# Recognition of a TusA Family Sulfurtransferase by an Antibody Fv

The starting design is an antibody Fv seated against the strands and adjoining loops of a TusA family sulfurtransferase from Streptomyces. All structures and binding effects here are computed predictions, not experimental findings.

Target: MCAASPAASSDATAPDDSVRAVVDAGGEPWSRILVLLERRRCELPLGSVLELHSANPQVRSSVREWCRLTGSTLLAEEETGDVSAYRIKLPPPPVHGTPTPFPVPKPESP

Starting design: VH: EVQLVESGGGLVQPGGSLRLSCAASGFTFSNYIMVWVRQAPGKGLEWVAFITPGGSAKYYADTMKGRFTISRDNSKNTLYLQMNSLRAEDTAVYYCTRYEIFGGYLAVWGQGTLVTVSS VL: DIQMTQSPSSLSASVGDRVTITCSASSSVKNVYWYQQKPGKSPKPWIYRTSNLLSGVPSRFSGSGSGTDFTLTISSLQPEDFATYYCQHQEGNVWTFGQGTKVEIK

Structure prediction before any mutation:
Amino acid sequence: MCAASPAASSDATAPDDSVRAVVDAGGEPWSRILVLLERRRCELPLGSVLELHSANPQVRSSVREWCRLTGSTLLAEEETGDVSAYRIKLPPPPVHGTPTPFPVPKPESP
Amino acid sequence: EVQLVESGGGLVQPGGSLRLSCAASGFTFSNYIMVWVRQAPGKGLEWVAFITPGGSAKYYADTMKGRFTISRDNSKNTLYLQMNSLRAEDTAVYYCTRYEIFGGYLAVWGQGTLVTVSS
Amino acid sequence: DIQMTQSPSSLSASVGDRVTITCSASSSVKNVYWYQQKPGKSPKPWIYRTSNLLSGVPSRFSGSGSGTDFTLTISSLQPEDFATYYCQHQEGNVWTFGQGTKVEIK
Repeated sequence: MCAASPAASSDATAPDDSVRAVVDAGGEPWSRILVLLERRRCELPLGSVLELHSANPQVRSSVREWCRLTGSTLLAEEETGDVSAYRIKLPPPPVHGTPTPFPVPKPESP
Repeated sequence: EVQLVESGGGLVQPGGSLRLSCAASGFTFSNYIMVWVRQAPGKGLEWVAFITPGGSAKYYADTMKGRFTISRDNSKNTLYLQMNSLRAEDTAVYYCTRYEIFGGYLAVWGQGTLVTVSS
Repeated sequence: DIQMTQSPSSLSASVGDRVTITCSASSSVKNVYWYQQKPGKSPKPWIYRTSNLLSGVPSRFSGSGSGTDFTLTISSLQPEDFATYYCQHQEGNVWTFGQGTKVEIK
């Protein structure tokens, strides 16, 4: 599903640890959160930072596994009240043309 | 520059209603937990409410529950506080603030808007 | 709910004095946060996670403590340090401020 996002045209000068987007998932189950995270991953430039906010305490292990499977880095976890926040750095752009396990949109000239 | 500007304060009678607004600029408003904090004249800081970035959850101090409603419109970069059944003890400057969840502190504050509840 | 009690409520001090403000929690807390507020102005974050100075905060300020007892210390008070200082903690969905400590010129 995630293919051909031109948002990857943003250059490497963007701060690596800057939050680009927040997914505020409320109490949604992991099956729904996964859909939301994959949509945002497709929309964001490679190497961007996203945050997941979830009030569902049972998703922590799923978040960690998703990061491992996608090559993402879990930079930090924090809680405020019932909400857990996960700061996630998406994998960097491919260095030497080696494909990732998931489609990686390439920058295109306008 | 990052900026929060509150408005909508004024004089209101006990039992009345008022809606405060906070216009945000210079940052991606929809990425942040937003918080209302108030300060009665000559008194300390008191938390009022906070709302999650997408509005999925809202939390209130016990004394405000049932009377105050926090909301946000991310398409307009605006935070709101609807205040109903106002009492004299609600007289305060109301501050809009931006929370830094990974720092744990209220990083950005507006100038505040004064609400006076008096007969 | 956790109460945060500051001591003293106010103090008078001279430029160059060492000043210590305490913040006591009614039960153990992980961290406290400090804000500075000058008259007529909005509060500014000052110290986060007990001991970390925000950017632009002079090194004469320090924070310490654990459990129920936390302090903000100014090693050599300067004219620009006269303000009210608030400690704060969040437990669950509840945000609690201390009542404030006003630091005045003697």

Numbering is sequential along each chain. Antibody residues are marked VH or VL, and all others belong to the target.

CDR-H2 gathers hydrogen bonds around Asp24, while CDR-H3 lays VH Ile101 and Phe102 across the strands. VL Arg49 forms a salt bridge with Glu78, and CDR-L3 meets the stretch from Thr80 to Asp82.

## 1. VH Gly54 and Ile101

The first variant has serine in place of VH Gly54, whose backbone hydrogen-bonds to Asp24, and valine in place of VH Ile101, which rests against Thr80 and Ala85. Predicted binding deteriorates, and the starting design stands.

Serine adds a bond to Asp24, but the backbones of VH Gly55 and Ser56 lose theirs, and VL Gln90 loses its bond to Thr80. The shorter valine only grazes the strands, which may contribute to the decline.

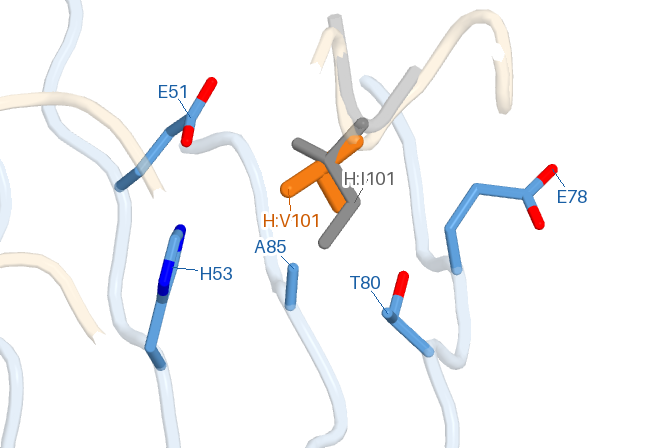
Valine (orange) in place of VH Ile101 (gray), with target residues including Thr80 and Ala85 in blue. Dashes in these pictures mark polar contacts in a single prediction; the text goes by what most predictions agree on, which may be fewer bonds.

## 2. VH Gly54

Serine in place of VH Gly54, beside Asp24, is now the only mutation. Computed binding is essentially unaltered, and the starting design is retained.

The same exchange of bonds around Asp24 recurs, and apparently balances out. This points to valine as the liability in variant 1.

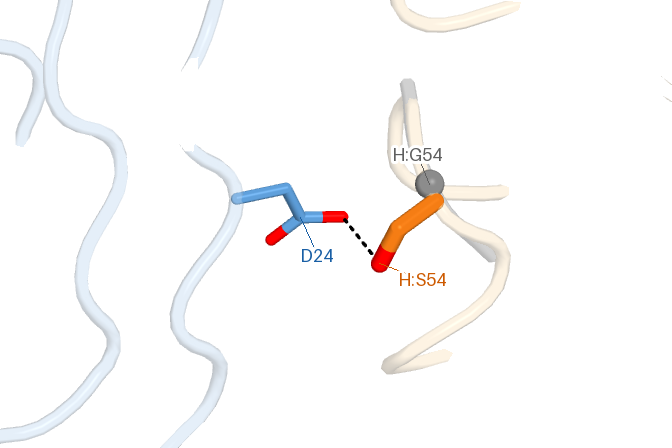
Serine in place of VH Gly54, beside Asp24.

## 3. VH Phe50, Gly54 and Ile101

Tryptophan in place of VH Phe50, which has no lasting target contact, joins serine in place of VH Gly54 and valine in place of VH Ile101. The predicted effect on binding is stabilizing, and this becomes the best design so far.

Tryptophan reaches Val83, valine lies against Glu78, serine engages Asp24 as before, and VH Tyr59 gains a hydrogen bond to Asp82. Only tryptophan distinguishes this design from variant 1, so its larger ring probably supplies the gain by spanning a gap.

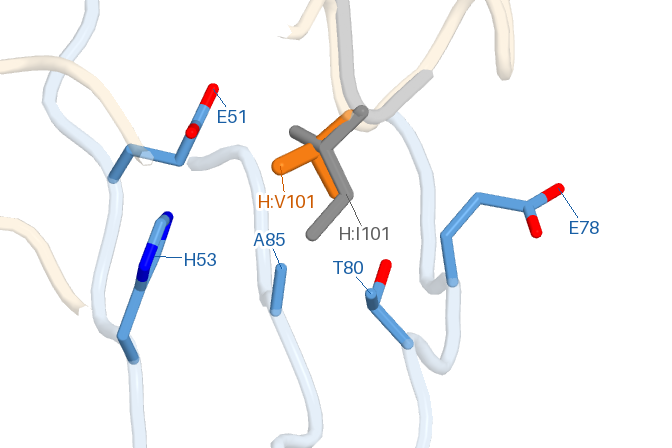
Valine in place of VH Ile101, with Glu78, Thr80 and Ala85.

## 4. VH Pro53

This variant puts aspartate in place of VH Pro53, which nestles against Val22, Asp24 and His53. The mutation renders the Fv a far less potent binder in the model and is dropped.

No reliable pose emerges. A likely difficulty is that a carboxylate replaces a rigid, nonpolar ring next to the negatively charged Asp24.

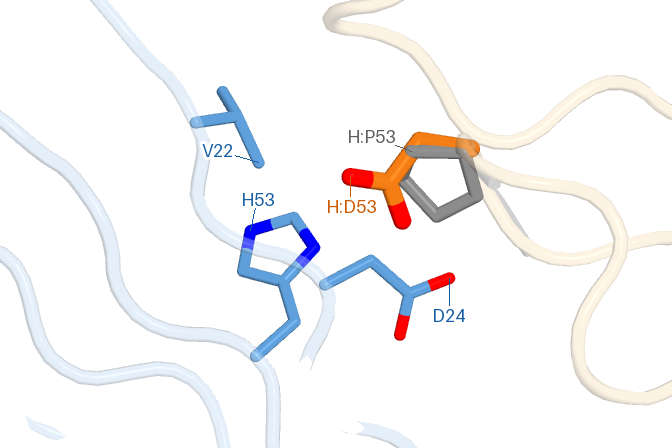
Aspartate in place of VH Pro53, with Val22, Asp24 and His53.

## 5. VH Tyr59

Next comes histidine in place of VH Tyr59, which leans on Asp82 and hydrogen-bonds to it. Predicted affinity is about unchanged, and tyrosine stays.

Histidine scarcely reaches Asp82, suggesting that this contact contributes little.

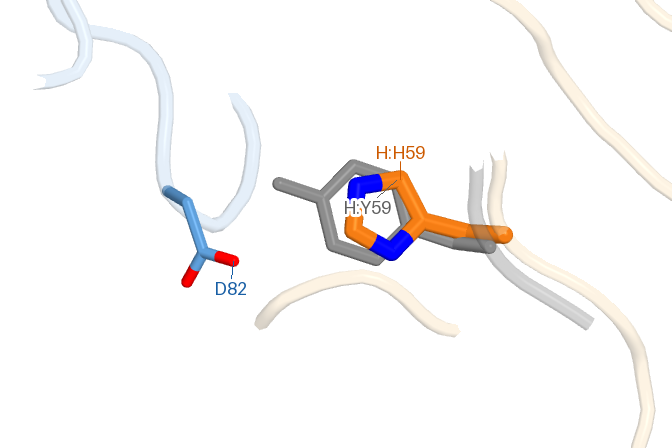
Histidine in place of VH Tyr59, near Asp82.

## 6. VH Gly55 and Gly104

Serine stands in place of VH Gly55, which brushes Asp24, and glutamine in place of VH Gly104, a CDR-H3 residue with no regular target partner. Modelled binding improves, and both mutations are carried forward.

Glutamine lies along Glu78 and hydrogen-bonds to it and to the Glu79 backbone. The new serine remains peripheral, while VH Ser54 loses its side-chain bond to Asp24. Glutamine is the likelier contributor, though the pairing leaves that unproven.

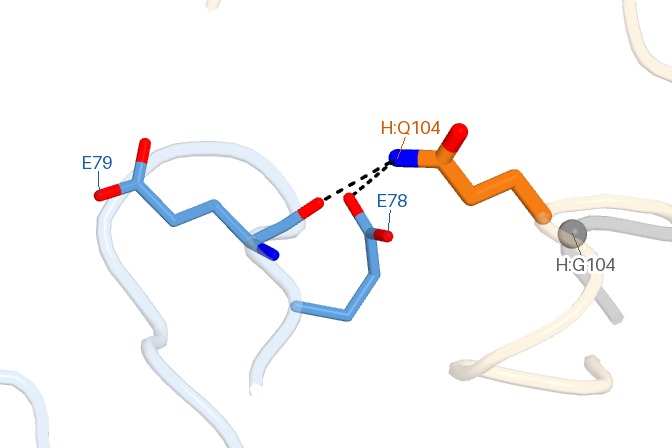
Glutamine in place of VH Gly104, with Glu78 and Glu79.

## 7. VH Pro53 and Val101

Glutamine in place of VH Pro53, on the Val22, Asp24 and His53 patch, accompanies isoleucine in place of VH Val101, which now only skims the strands. The computation gives far weaker binding, and neither is kept.

Glutamine gains hydrogen bonds to Asp24 and His53, and isoleucine contacts His53, Thr80 and Ala85, although VH Trp50 loses a contact with Thr80. These contacts do not explain so large a fall; the loop may depend on proline's rigidity.

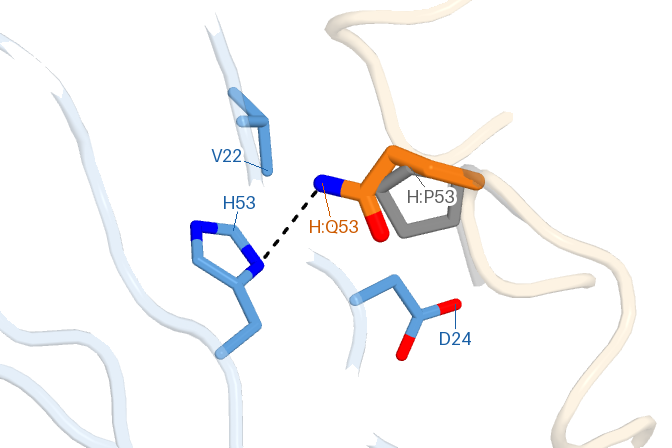
Glutamine in place of VH Pro53, with Val22, Asp24 and His53.

## 8. VH Thr52

The mutation is tyrosine in place of VH Thr52, a hydrogen-bond partner of Asp24. It is predicted to be strongly destabilizing for binding and is discarded.

The Fv cannot be placed with confidence. Tyrosine keeps a hydroxyl, but on a bulky ring that probably cannot fit where threonine does.

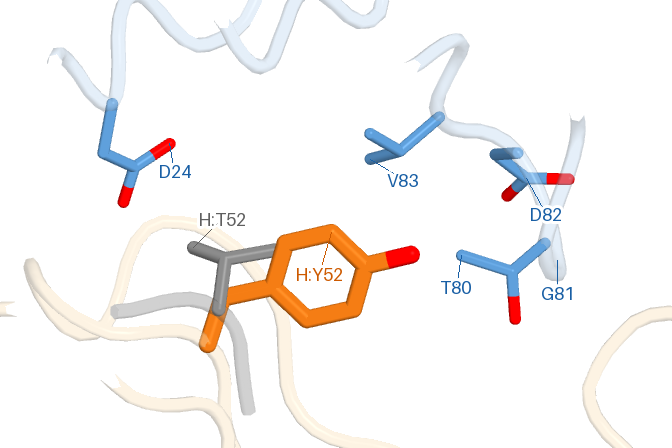
Tyrosine in place of VH Thr52, with Asp24 and Thr80 through Val83.

## 9. VH Phe102 and VL Asn93

Glutamate in place of VH Phe102 is paired with tryptophan in place of VL Asn93. The phenylalanine covers Glu51, Ala76 through Glu78, and Ala85 through Arg87; the asparagine hydrogen-bonds to Asp82. The pair renders the Fv much less potent in predicted binding and is set aside.

The resulting pose is uncertain. Removing a broad aromatic contact, adding charge among glutamates and crowding Asp82 could each be responsible.

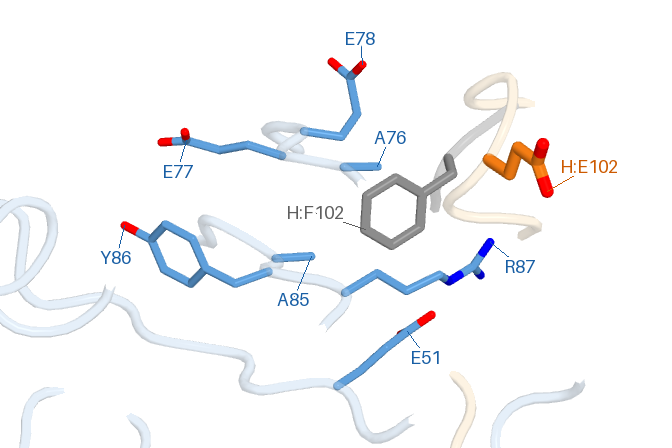
Glutamate in place of VH Phe102, overlaid on the earlier design's pose, with Glu51, Glu78 and Arg87.

## 10. VH Gln104

Here leucine is in place of VH Gln104, which hydrogen-bonds to Glu78 and the Glu79 backbone. Expected affinity improves, making this the best design so far.

Leucine gives up those bonds but still presses against Glu78, and VH Val101 settles onto Thr80 and Ala85. Exposed hydrogen bonds compete with water, so covering the aliphatic part of Glu78 may be worth more.

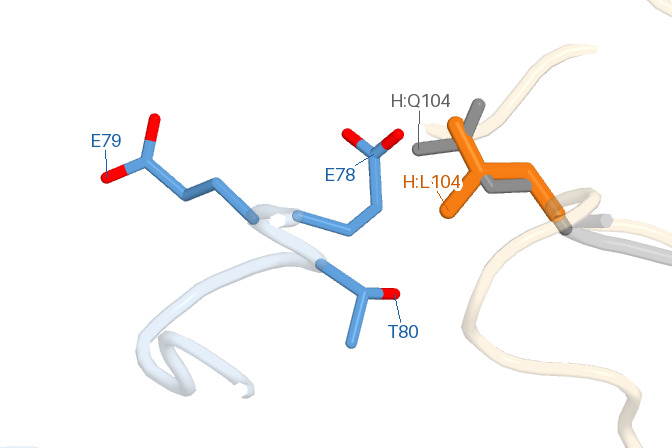
Leucine in place of VH Gln104, with Glu78, Glu79 and Thr80.

## 11. VH Ser56, Tyr59 and Phe102

This variant has arginine in place of VH Ser56, tryptophan in place of VH Tyr59 and tyrosine in place of VH Phe102. The old residues engage Asp24, Asp82 and the strand surface, respectively. Predicted binding deteriorates sharply, and none is adopted.

Arginine trades the Asp24 hydrogen bond for a salt bridge with Glu28, and tryptophan meets Val83 instead of Asp82. Tyrosine bonds to Glu51 and the Arg87 backbone. Burying its hydroxyl may cost more than those bonds repay, but the three effects cannot be separated.

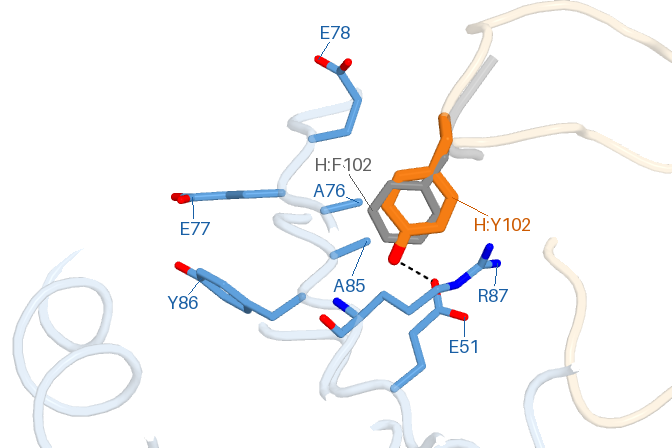
Tyrosine in place of VH Phe102, with Glu51, Ala85 and Arg87.

## 12. VH Ser55

Methionine goes in place of VH Ser55, at the fringe of Asp24. Computed binding is much the same, and serine remains.

Methionine is equally marginal to the interface, so this side chain probably matters little.

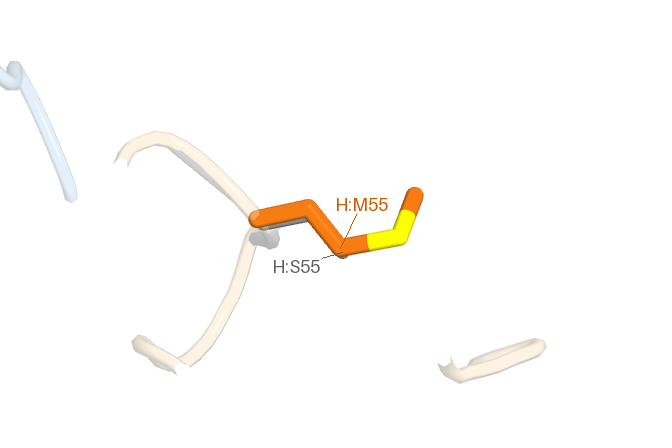
Methionine in place of VH Ser55, with no target residue near enough to show.

## 13. VH Pro53 and Tyr105

Histidine in place of VH Pro53, against Val22, Asp24 and His53, comes with phenylalanine in place of VH Tyr105, which lacks a persistent target contact. The modelled effect on binding is heavily destabilizing, and both are dropped.

Histidine keeps proline's neighbors and adds a hydrogen bond to His53, while phenylalanine stays clear of the target. The contacts offer little explanation, but losing proline is common to this variant and variants 4 and 7.

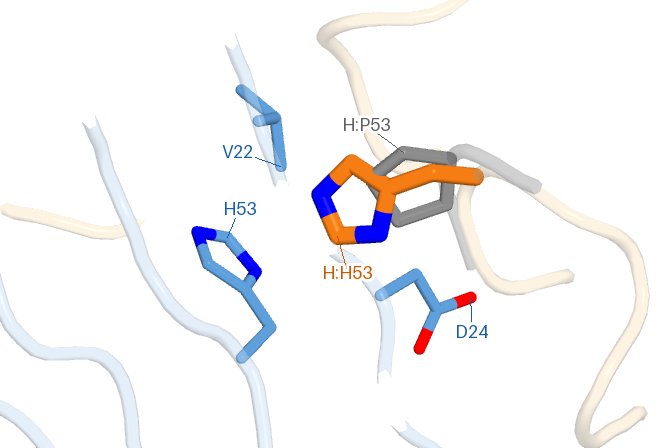
Histidine in place of VH Pro53, with the target's Val22, Asp24 and His53.

## 14. VH Val101, Phe102 and Tyr105

CDR-H3 receives leucine in place of VH Val101, glutamate in place of VH Phe102 and lysine in place of VH Tyr105. The valine touches Thr80 and Ala85, the phenylalanine spans the strands, and the tyrosine has no firm contact. These mutations are predicted to render the Fv a far poorer binder and are not kept.

Leucine fits against the strands and lysine finds no partner. Glutamate pairs with Arg87 but sits near the like charge of Glu78, which VH Leu104 no longer contacts. Repulsion and the missing ring plausibly outweigh the salt bridge.

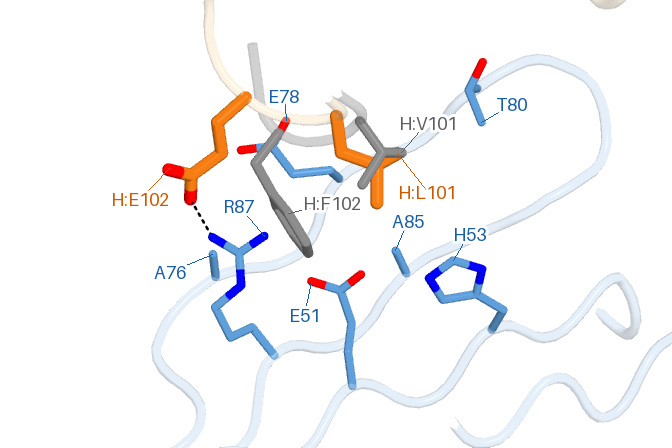
Glutamate in place of VH Phe102 and leucine in place of VH Val101, with Glu78, Thr80, Ala85 and Arg87.

## 15. VH Thr52, VH Val108 and VL Ser55

Lysine in place of VH Thr52, which bonds to Asp24, is combined with two mutations outside the contact area: tryptophan in place of VH Val108 and methionine in place of VL Ser55. Predicted affinity is reduced, and the best design so far stands.

Lysine leaves Asp24 for the Asp82 backbone, and VH Tyr99 and Val101 lose hold of Thr80. The other new residues make no sustained contact, so lysine is the likeliest cause, though indirect effects remain possible.

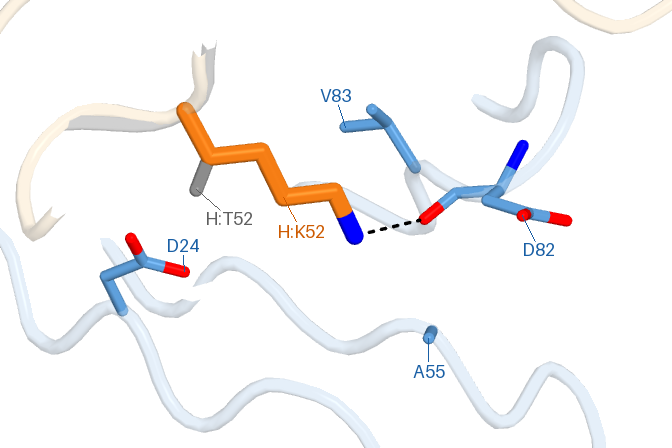
Lysine in place of VH Thr52, with Asp24, Asp82 and Val83.

## The resulting design

Variant 10 is the best overall, with a confidently modelled interface and far better predicted binding than the start. It carries VH Trp50, Ser54, Ser55, Val101 and Leu104, with VL unchanged.

Final design: VH: EVQLVESGGGLVQPGGSLRLSCAASGFTFSNYIMVWVRQAPGKGLEWVAWITPSSSAKYYADTMKGRFTISRDNSKNTLYLQMNSLRAEDTAVYYCTRYEVFGLYLAVWGQGTLVTVSS VL: DIQMTQSPSSLSASVGDRVTITCSASSSVKNVYWYQQKPGKSPKPWIYRTSNLLSGVPSRFSGSGSGTDFTLTISSLQPEDFATYYCQHQEGNVWTFGQGTKVEIK

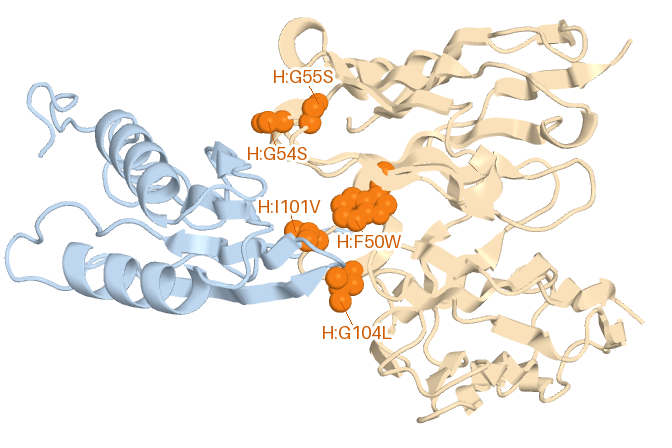
The final complex, with the target pale blue, the Fv pale orange and the mutated side chains as orange spheres.

## What this target asks of a binder

Although the site is rich in acidic residues, the predictions favor well-placed nonpolar side chains: tryptophan at VH 50 against Val83, leucine at VH 104 against Glu78, and phenylalanine at VH 102 across the strands, though the last is only ever replaced alongside other mutations. Valine at VH 101 is carried along without evidence of a benefit of its own.

Around Asp24, they favor a compact hydrogen-bond donor at VH 52 and proline at VH 53. VH Tyr99 and VL Arg49, Gln90 and Asn93 supply polar contacts with Glu78, Thr80 and Asp82, whose individual worth is untested. VH 54, 55 and 59 tolerate the single mutations tried.

The predictions argue against bulky residues at VH 52, replacing the proline, and acidic side chains beside Asp24 or Glu78. An extra hydrogen bond or salt bridge is, on this evidence, a poor reason to give up a ring that already fits.